# Fitting a nanobody to a DUF3310 domain-containing protein

A phenylalanine on one helix of the target, a DUF3310 domain-containing protein, lies at the heart of this site, surrounded by hydrophobic side chains from the starting nanobody. Every structure here is modelled, and every verdict on binding is a prediction drawn from those models, not a measurement.

Target: MKKVRNDRVNPSYYTKNGLGCLDVIKAITDGLDPLEAFCIGNVTKYIWRWKDKNGVEDLRKARQYLDFLIQGQEEEHGIKTDRTTSD

Starting nanobody: QVQLVESGGGLVQAGGSLRLSCAASESILSIDFVGWFRQAPGPEREFVATIDVKDGTPYYRNSVKGRFTISRDNAKNTVYLQMNNMKPEDTAVYYCAAFRADGGIGVDDSFYWGQGTQVTVSS

The two are predicted to dock like this:
Amino acid sequence: MKKVRNDRVNPSYYTKNGLGCLDVIKAITDGLDPLEAFCIGNVTKYIWRWKDKNGVEDLRKARQYLDFLIQGQEEEHGIKTDRTTSD
Amino acid sequence: QVQLVESGGGLVQAGGSLRLSCAASESILSIDFVGWFRQAPGPEREFVATIDVKDGTPYYRNSVKGRFTISRDNAKNTVYLQMNNMKPEDTAVYYCAAFRADGGIGVDDSFYWGQGTQVTVSS
Repeated sequence: MKKVRNDRVNPSYYTKNGLGCLDVIKAITDGLDPLEAFCIGNVTKYIWRWKDKNGVEDLRKARQYLDFLIQGQEEEHGIKTDRTTSD
Repeated sequence: QVQLVESGGGLVQAGGSLRLSCAASESILSIDFVGWFRQAPGPEREFVATIDVKDGTPYYRNSVKGRFTISRDNAKNTVYLQMNNMKPEDTAVYYCAAFRADGGIGVDDSFYWGQGTQVTVSS
């Protein structure tokens, strides 16, 4: 495998055993709405790299994006949900 | 590499209006999401409003619905947040954020934040 020079574009810690973090982000965000995709993409990024880069601080960042996602879901659920099924 | 620059913050009296701008250094047509977040003095940054750049659909947190409007001008690569009937609890640093699902050339090119602009609402 060609060694990628460590730079801001594609640092080596975004590849694990030939699997690219960006490919995983594209897969896991496919079909999500924009806020969901933004949040889940960031969570994936920070969980992917934390041990190689910023340690616990990246875990705290991942938690923050999960909190954004949960906030959005709770507000959207309250707005949309009350009765989709019946009559 | 895309850079986001916020502008339009400042001091406003309660009940007043401000319009924030988030200008992108490159075309926003390749960006799927632009949103505004804010952080008050205190613990947490929170979502405010987002716009799906592909179809223009806006989304708002409940506390700003009816008062804030997010819009875009693709020709100027700019997203706006019109804030009306402002309240002291709207006081915060406002951050623009963007996401491009195609990822550009790497993971760090998929997510962008601006530097923030201060908004202060006096009672």

Numbering is sequential along each chain, making that phenylalanine Phe38. Target Pro34 and Leu35 extend its nonpolar patch, while Lys45 and Arg49 add positive charge further along. Each step makes substitutions in the reference, the best nanobody so far, and is compared with it.

## Step 1

What does D52F/A98I/G103I do? It is predicted to be tolerated, without gain, so the reference stays. Binder positions 52 and 98 remain marginal, while Ile103 in CDR3 reaches target Lys45. The pose shifts and binder Val107 leaves target Tyr14 and Cys21, so gains and losses may cancel.

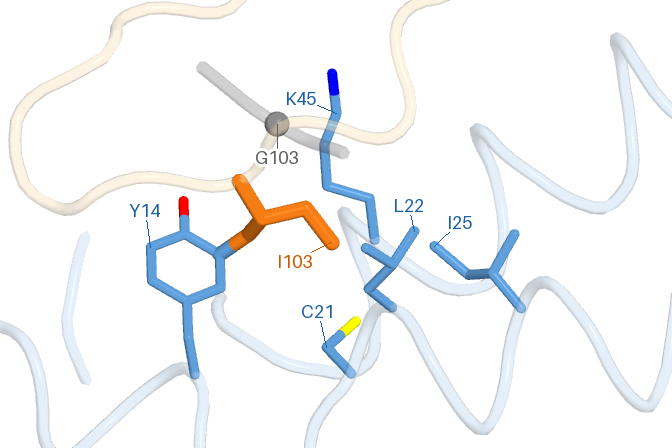
G103I by target Tyr14 and Lys45, with the old binder overlaid on the new pose (old side chain gray, new orange, target blue). Here and below, any dashes link polar atoms that lie close in one sampled model; the description keeps to bonds found in a majority of the models.

## Step 2

How does CDR3 take A98V/F99V/F111A? Predicted affinity falls, and the set is dropped. Binder Phe99 and Phe111 both cover target Phe38 in the reference. Losing those rings plausibly costs packing, but the variant has no reliable pose to confirm it.

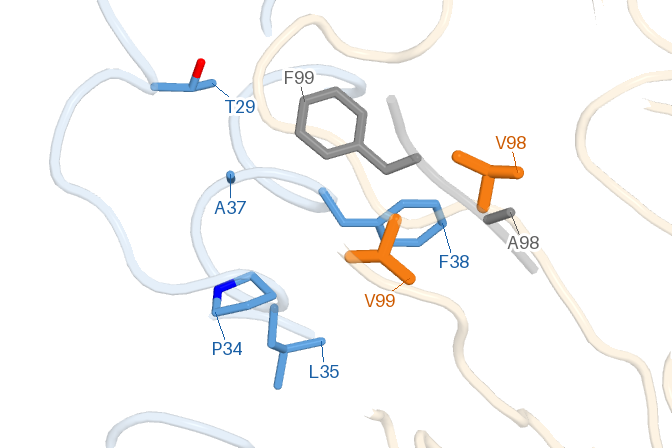
F99V and A98V laid onto the earlier pose, near target Ala37 and Phe38.

## Step 3

What about F111D? It is predicted to be advantageous and enters the reference. The binder's ring lay against target Ile25, Phe38, Gly41, Asn42 and Lys45; the aspartate instead hydrogen-bonds to target Tyr46 and Tyr65. Tyrosine hydroxyls are good donors to a carboxylate, which may repay the lost packing. Binder Phe47 and Thr50 also gain hydrogen bonds, to target Gln71 and Leu35 respectively.

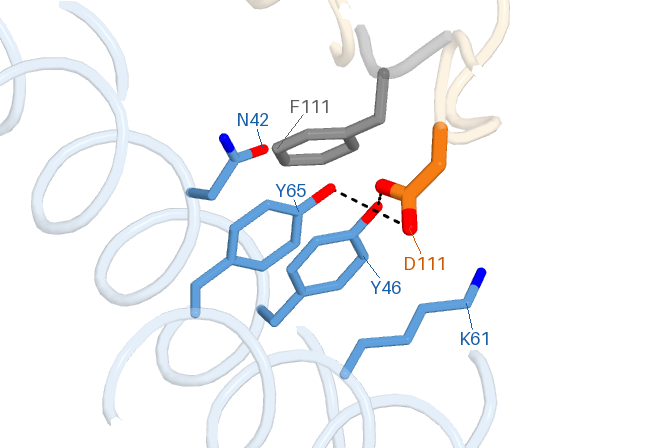
F111D by target Tyr46, Lys61 and Tyr65, with the old binder overlaid on the new pose.

## Step 4

Where does V34M/S110D lead? The modelled interaction gets weaker, and neither substitution stays. Binder Val34 has no steady target contact, and Ser110 only brushes target Lys45 and Tyr46. An acid looks suitable there, but without a dependable pose the loss is unexplained.

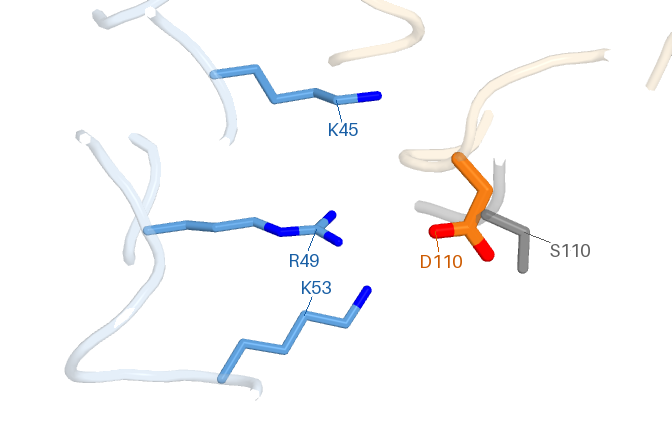
S110D near target Lys45, Arg49 and Lys53.

## Step 5

What follows from Y59F/A101F? Predicted affinity rises, and both carry forward. In CDR3, Ala101 scarcely reached the target, whereas Phe101 lies against its Ile25, Lys26 and Thr29. In CDR2, Phe59 gives up a hydrogen bond to target Glu76 but packs against it, Asp33, Leu35 and Gly72. Broader nonpolar contact probably helps, though neither substitution is isolated.

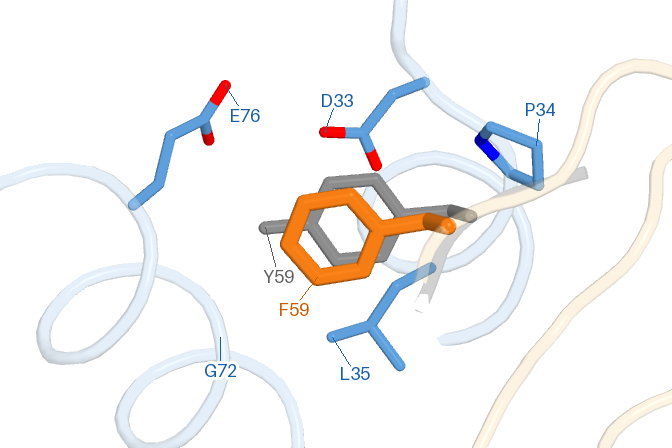
Y59F among target Asp33, Leu35, Gly72 and Glu76.

## Step 6

How does F59Y/F99P/D102E fare? It is predicted to be very damaging and is discarded, with no trustworthy pose. Proline removes the binder's ring from target Phe38, Gly41 and Asn42 and may distort CDR3. The restored hydroxyl at 59, or the longer acid near target Leu22, could also contribute.

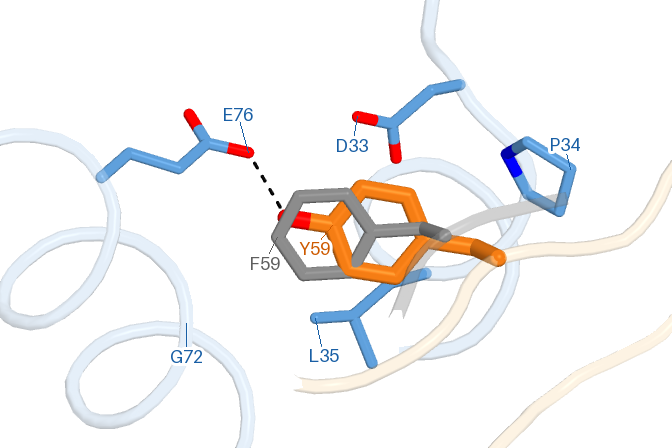
F59Y near target Asp33, Leu35 and Glu76.

## Step 7

What happens with P58T/F99Y? The modelled interaction gets stronger, giving a new reference. Direct contacts do not explain it: binder position 58 still grazes target Pro34, and Tyr99 keeps the same packing partners. Elsewhere, binder Asp109 gains a salt bridge and backbone hydrogen bond with target Arg49 while its neighbours lose polar contacts, suggesting that CDR3 resettles.

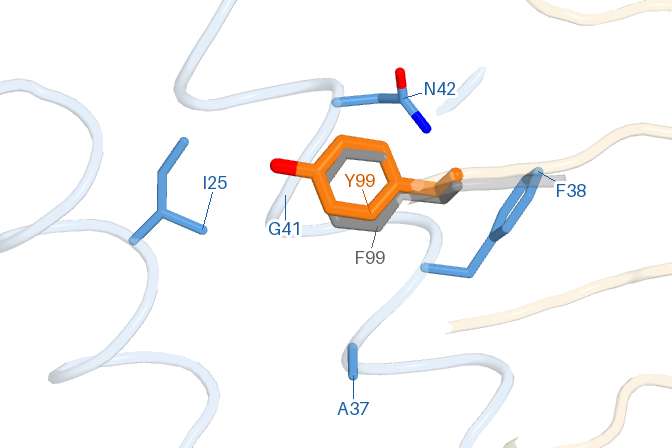
F99Y beside target Phe38, Gly41 and Asn42.

## Step 8

What do the leucines of A97L/F101L bring? Predicted affinity falls steeply, and the reference stands. Binder Leu97 loses alanine's close fit to target Phe38, and Leu101 only skims the helix that Phe101 covered. Binder Asp111 and Trp113 lose their hydrogen bonds to target Tyr65, perhaps through crowding at 97.

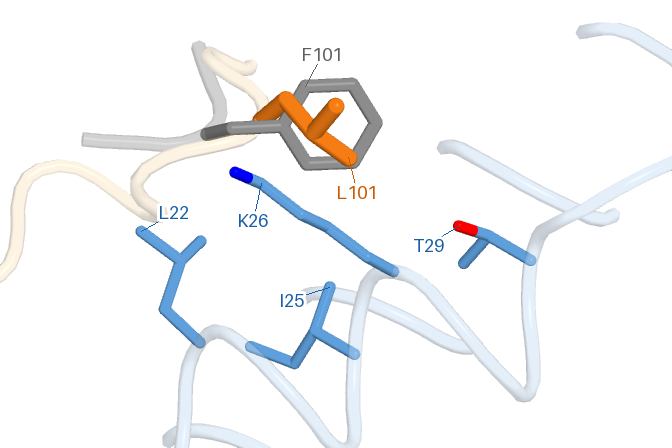
F101L facing target Leu22, Ile25, Lys26 and Thr29.

## Step 9

And F33P/F101G/G106Y? This set is expected to hurt badly and is dropped. Gly101 gives up the binder's packing against target Leu22, Ile25 and Lys26, and Pro33 in CDR1 loses target Ala37. Binder Tyr106 reaches target Asn10, apparently too little compensation.

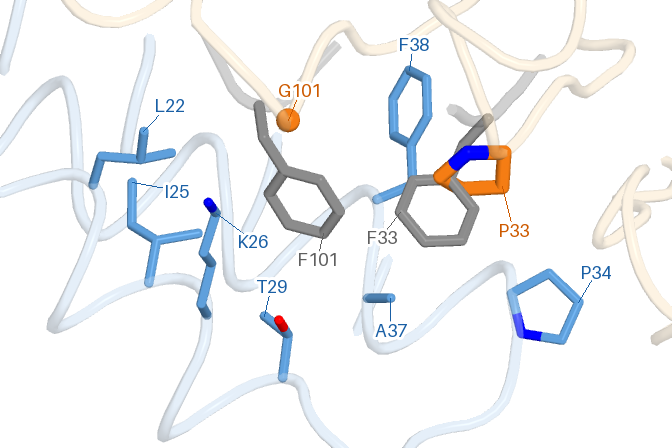
F33P and F101G near target Leu22, Ile25, Pro34 and Phe38.

## Step 10

What comes of A97Y/F101R/D111W? The modelled interaction gets much weaker, so none is kept. Binder Arg101 trades packing for a hydrogen bond to target Thr29. Binder Trp111 abandons the target's tyrosines and joins binder Tyr97 against Phe38. The pose shifts, possibly to accommodate that bulk.

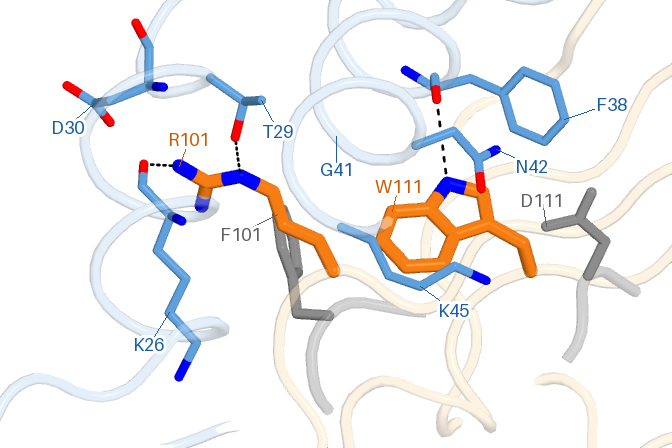
D111W and F101R by target Thr29 and Phe38, with the old binder overlaid on the new pose.

## Step 11

How is F33Q/I105G received? Predicted affinity holds level, and the reference is unchanged. Binder Gln33 still rests against target Pro34 and Phe38, so a ring seems unnecessary there. Binder Ile105 had little contact to lose.

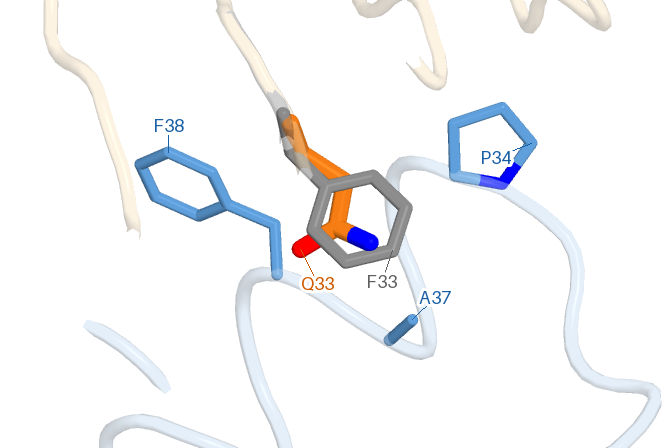
F33Q beside target Pro34, Ala37 and Phe38.

## Step 12

What is the effect of G104I/D111Y? It is predicted to be highly damaging and is set aside. Binder Ile104 adds packing against target Tyr14, Cys21 and Leu22, but Tyr111 forfeits the hydrogen bonds to target Tyr46 and Tyr65. That polar loss may dominate.

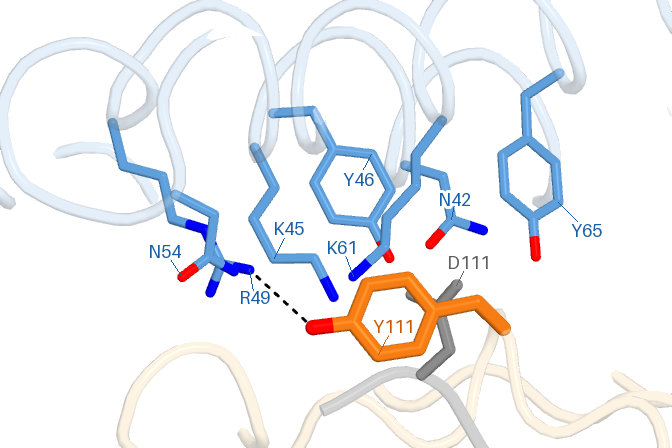
D111Y near target Tyr46, Lys61 and Tyr65.

## Step 13

What does a larger ring, F59W, do? Predicted affinity falls sharply, so Phe59 stays. Tryptophan keeps target Leu35 and Gly72 but loses Asp33 and Glu76, and binder Phe47 comes away from target Gln71 and Gly72. The indole seems too large for this shared space.

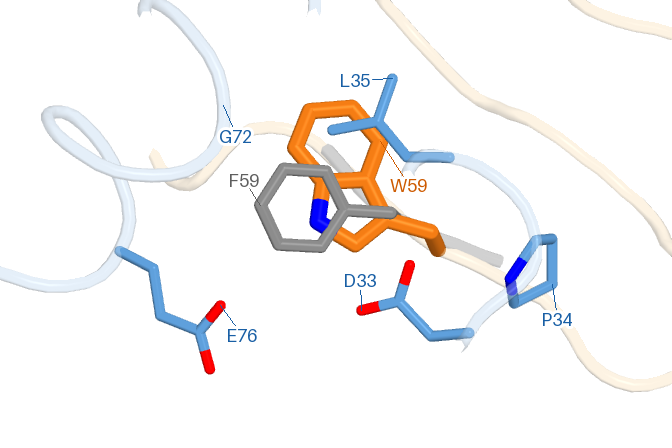
F59W among target Asp33, Leu35, Gly72 and Glu76.

## Step 14

How does A97F behave alone? It is expected to hurt greatly and is rejected. The ring still meets target Phe38, but binder Phe47 loses its packing against target Gln71 and Gly72. Bulk at the centre may lever the framework away.

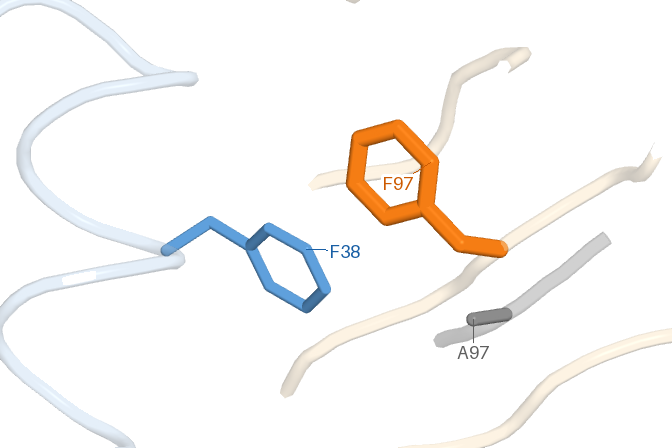
A97F beside target Phe38.

## Step 15

What does Y99I change? The modelled interaction gets far weaker, and Tyr99 remains. Isoleucine also touches target Phe38, Gly41 and Asn42, so local contacts explain little. The cost may lie further off, where binder Asp109 loses its backbone hydrogen bond to target Arg49 and binder Phe47 leaves target Glu75.

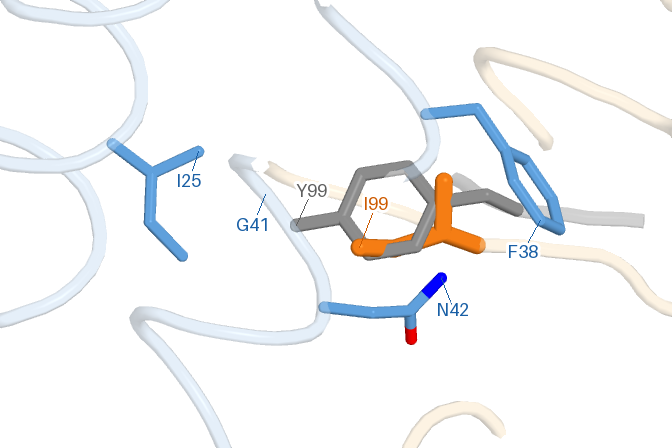
Y99I beside target Phe38, Gly41 and Asn42.

## Step 16

What about I51V/I105F? The pair is predicted to be tolerated but no better, and is not adopted. Binder position 51 stays peripheral. Binder Phe105 gains packing against target Tyr14, Cys21, Leu22 and Lys45, so extra contact need not raise predicted affinity.

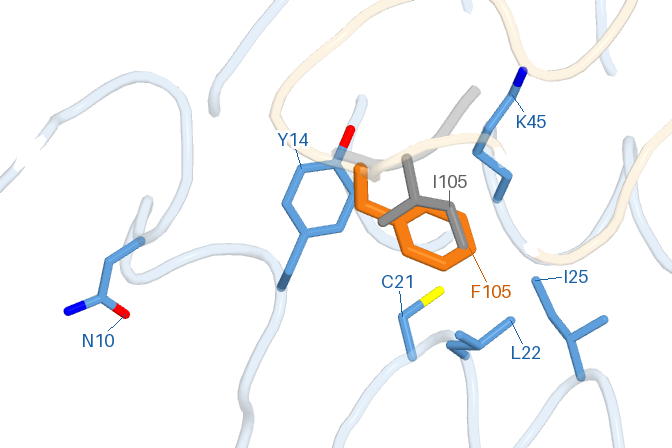
I105F among target Tyr14, Cys21, Leu22 and Lys45.

## Step 17

Where does T57Y/A97Q lead? Predicted affinity falls a long way, leaving the reference in place. Binder Tyr57 gains packing against target Pro34. Binder Gln97 hydrogen-bonds to target Tyr65, but binder Asp111 and Trp113 lose their bonds to it, again suggesting too little room at 97.

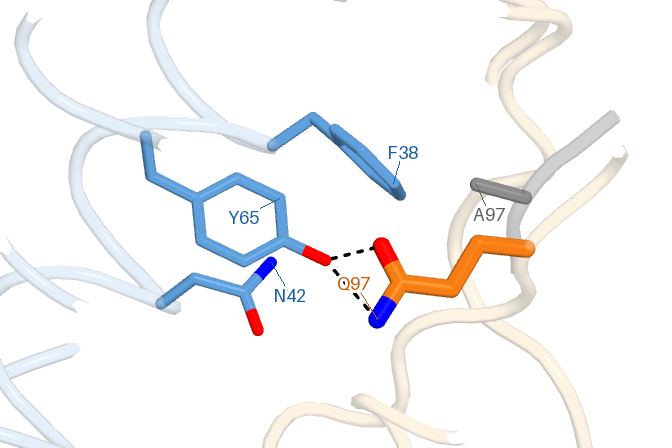
A97Q near target Phe38, Asn42 and Tyr65.

## Step 18

How does F59I/I105V/S110V turn out? It is predicted to be severely damaging and is dropped. Binder positions 105 and 110 hardly engage the target, so suspicion falls on removing the ring at 59 from target Leu35 and Gly72. With no reliable pose, that remains a guess.

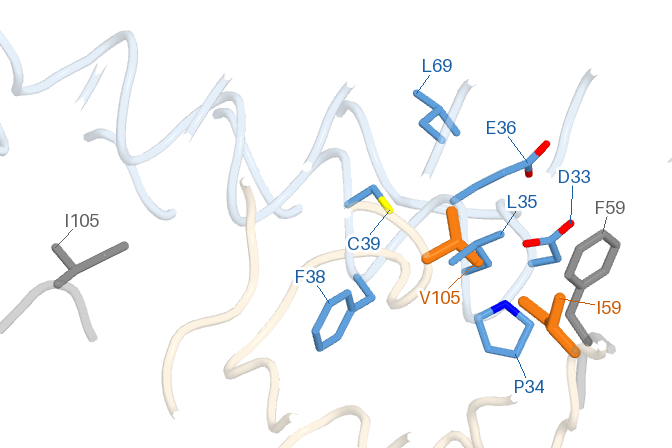
F59I and I105V laid onto the earlier pose, with target Asp33, Leu35 and Phe38.

## Step 19

What results from F33I/Y99I/I105V? Predicted affinity rises, and this becomes the reference. Binder Ile33 and Ile99 keep their predecessors' partners around target Phe38, Val105 makes no steady contact, and Phe101 gains target Thr29. Since Y99I alone is predicted to be very damaging, its effect appears to depend on its companions. The two isoleucines may fit better together, but the contacts do not establish this.

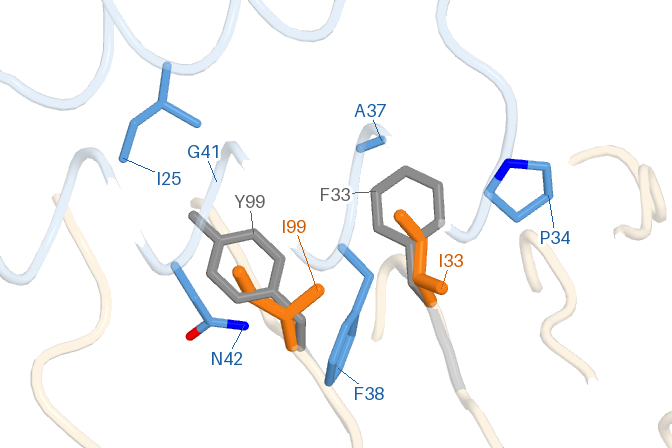
Y99I and F33I around target Pro34, Ala37, Phe38 and Asn42.

## Which design comes out best?

The step 19 design does, with predicted affinity far above the start and a moderately confident modelled interface. It carries F33I/P58T/Y59F/F99I/A101F/I105V/F111D.

Final nanobody: QVQLVESGGGLVQAGGSLRLSCAASESILSIDIVGWFRQAPGPEREFVATIDVKDGTTFYRNSVKGRFTISRDNAKNTVYLQMNNMKPEDTAVYYCAAIRFDGGVGVDDSDYWGQGTQVTVSS

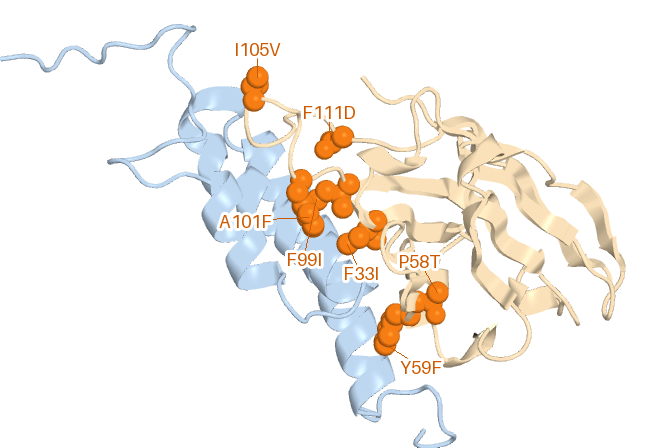
The final complex, with the target pale blue, the binder pale orange and side chains that differ from the start as orange spheres.

## What does this target want from a binder?

The predictions favor a close nonpolar fit around target Phe38, supplied by binder Ile33, Phe37, Ala97 and Ile99, with 33 and 99 best judged together. On the flanks they favor phenylalanines: binder Phe47 and Phe59 against target Leu35, and binder Phe101 against target Ile25 and Thr29.

At the polar end they favor acids. In the final model, binder Asp111 pairs with target Tyr46 and Lys61, and binder Asp109 with target Arg49 and Lys53, while binder Trp113 hydrogen-bonds to target Tyr65.

They disfavor enlarging Ala97 or placing tryptophan at 59. Judging from combined substitutions, it is also best to avoid losing the ring at 101 or replacing Asp111 with an aromatic. Binder position 105 accepts varied side chains, with no clear predicted reward for extra packing.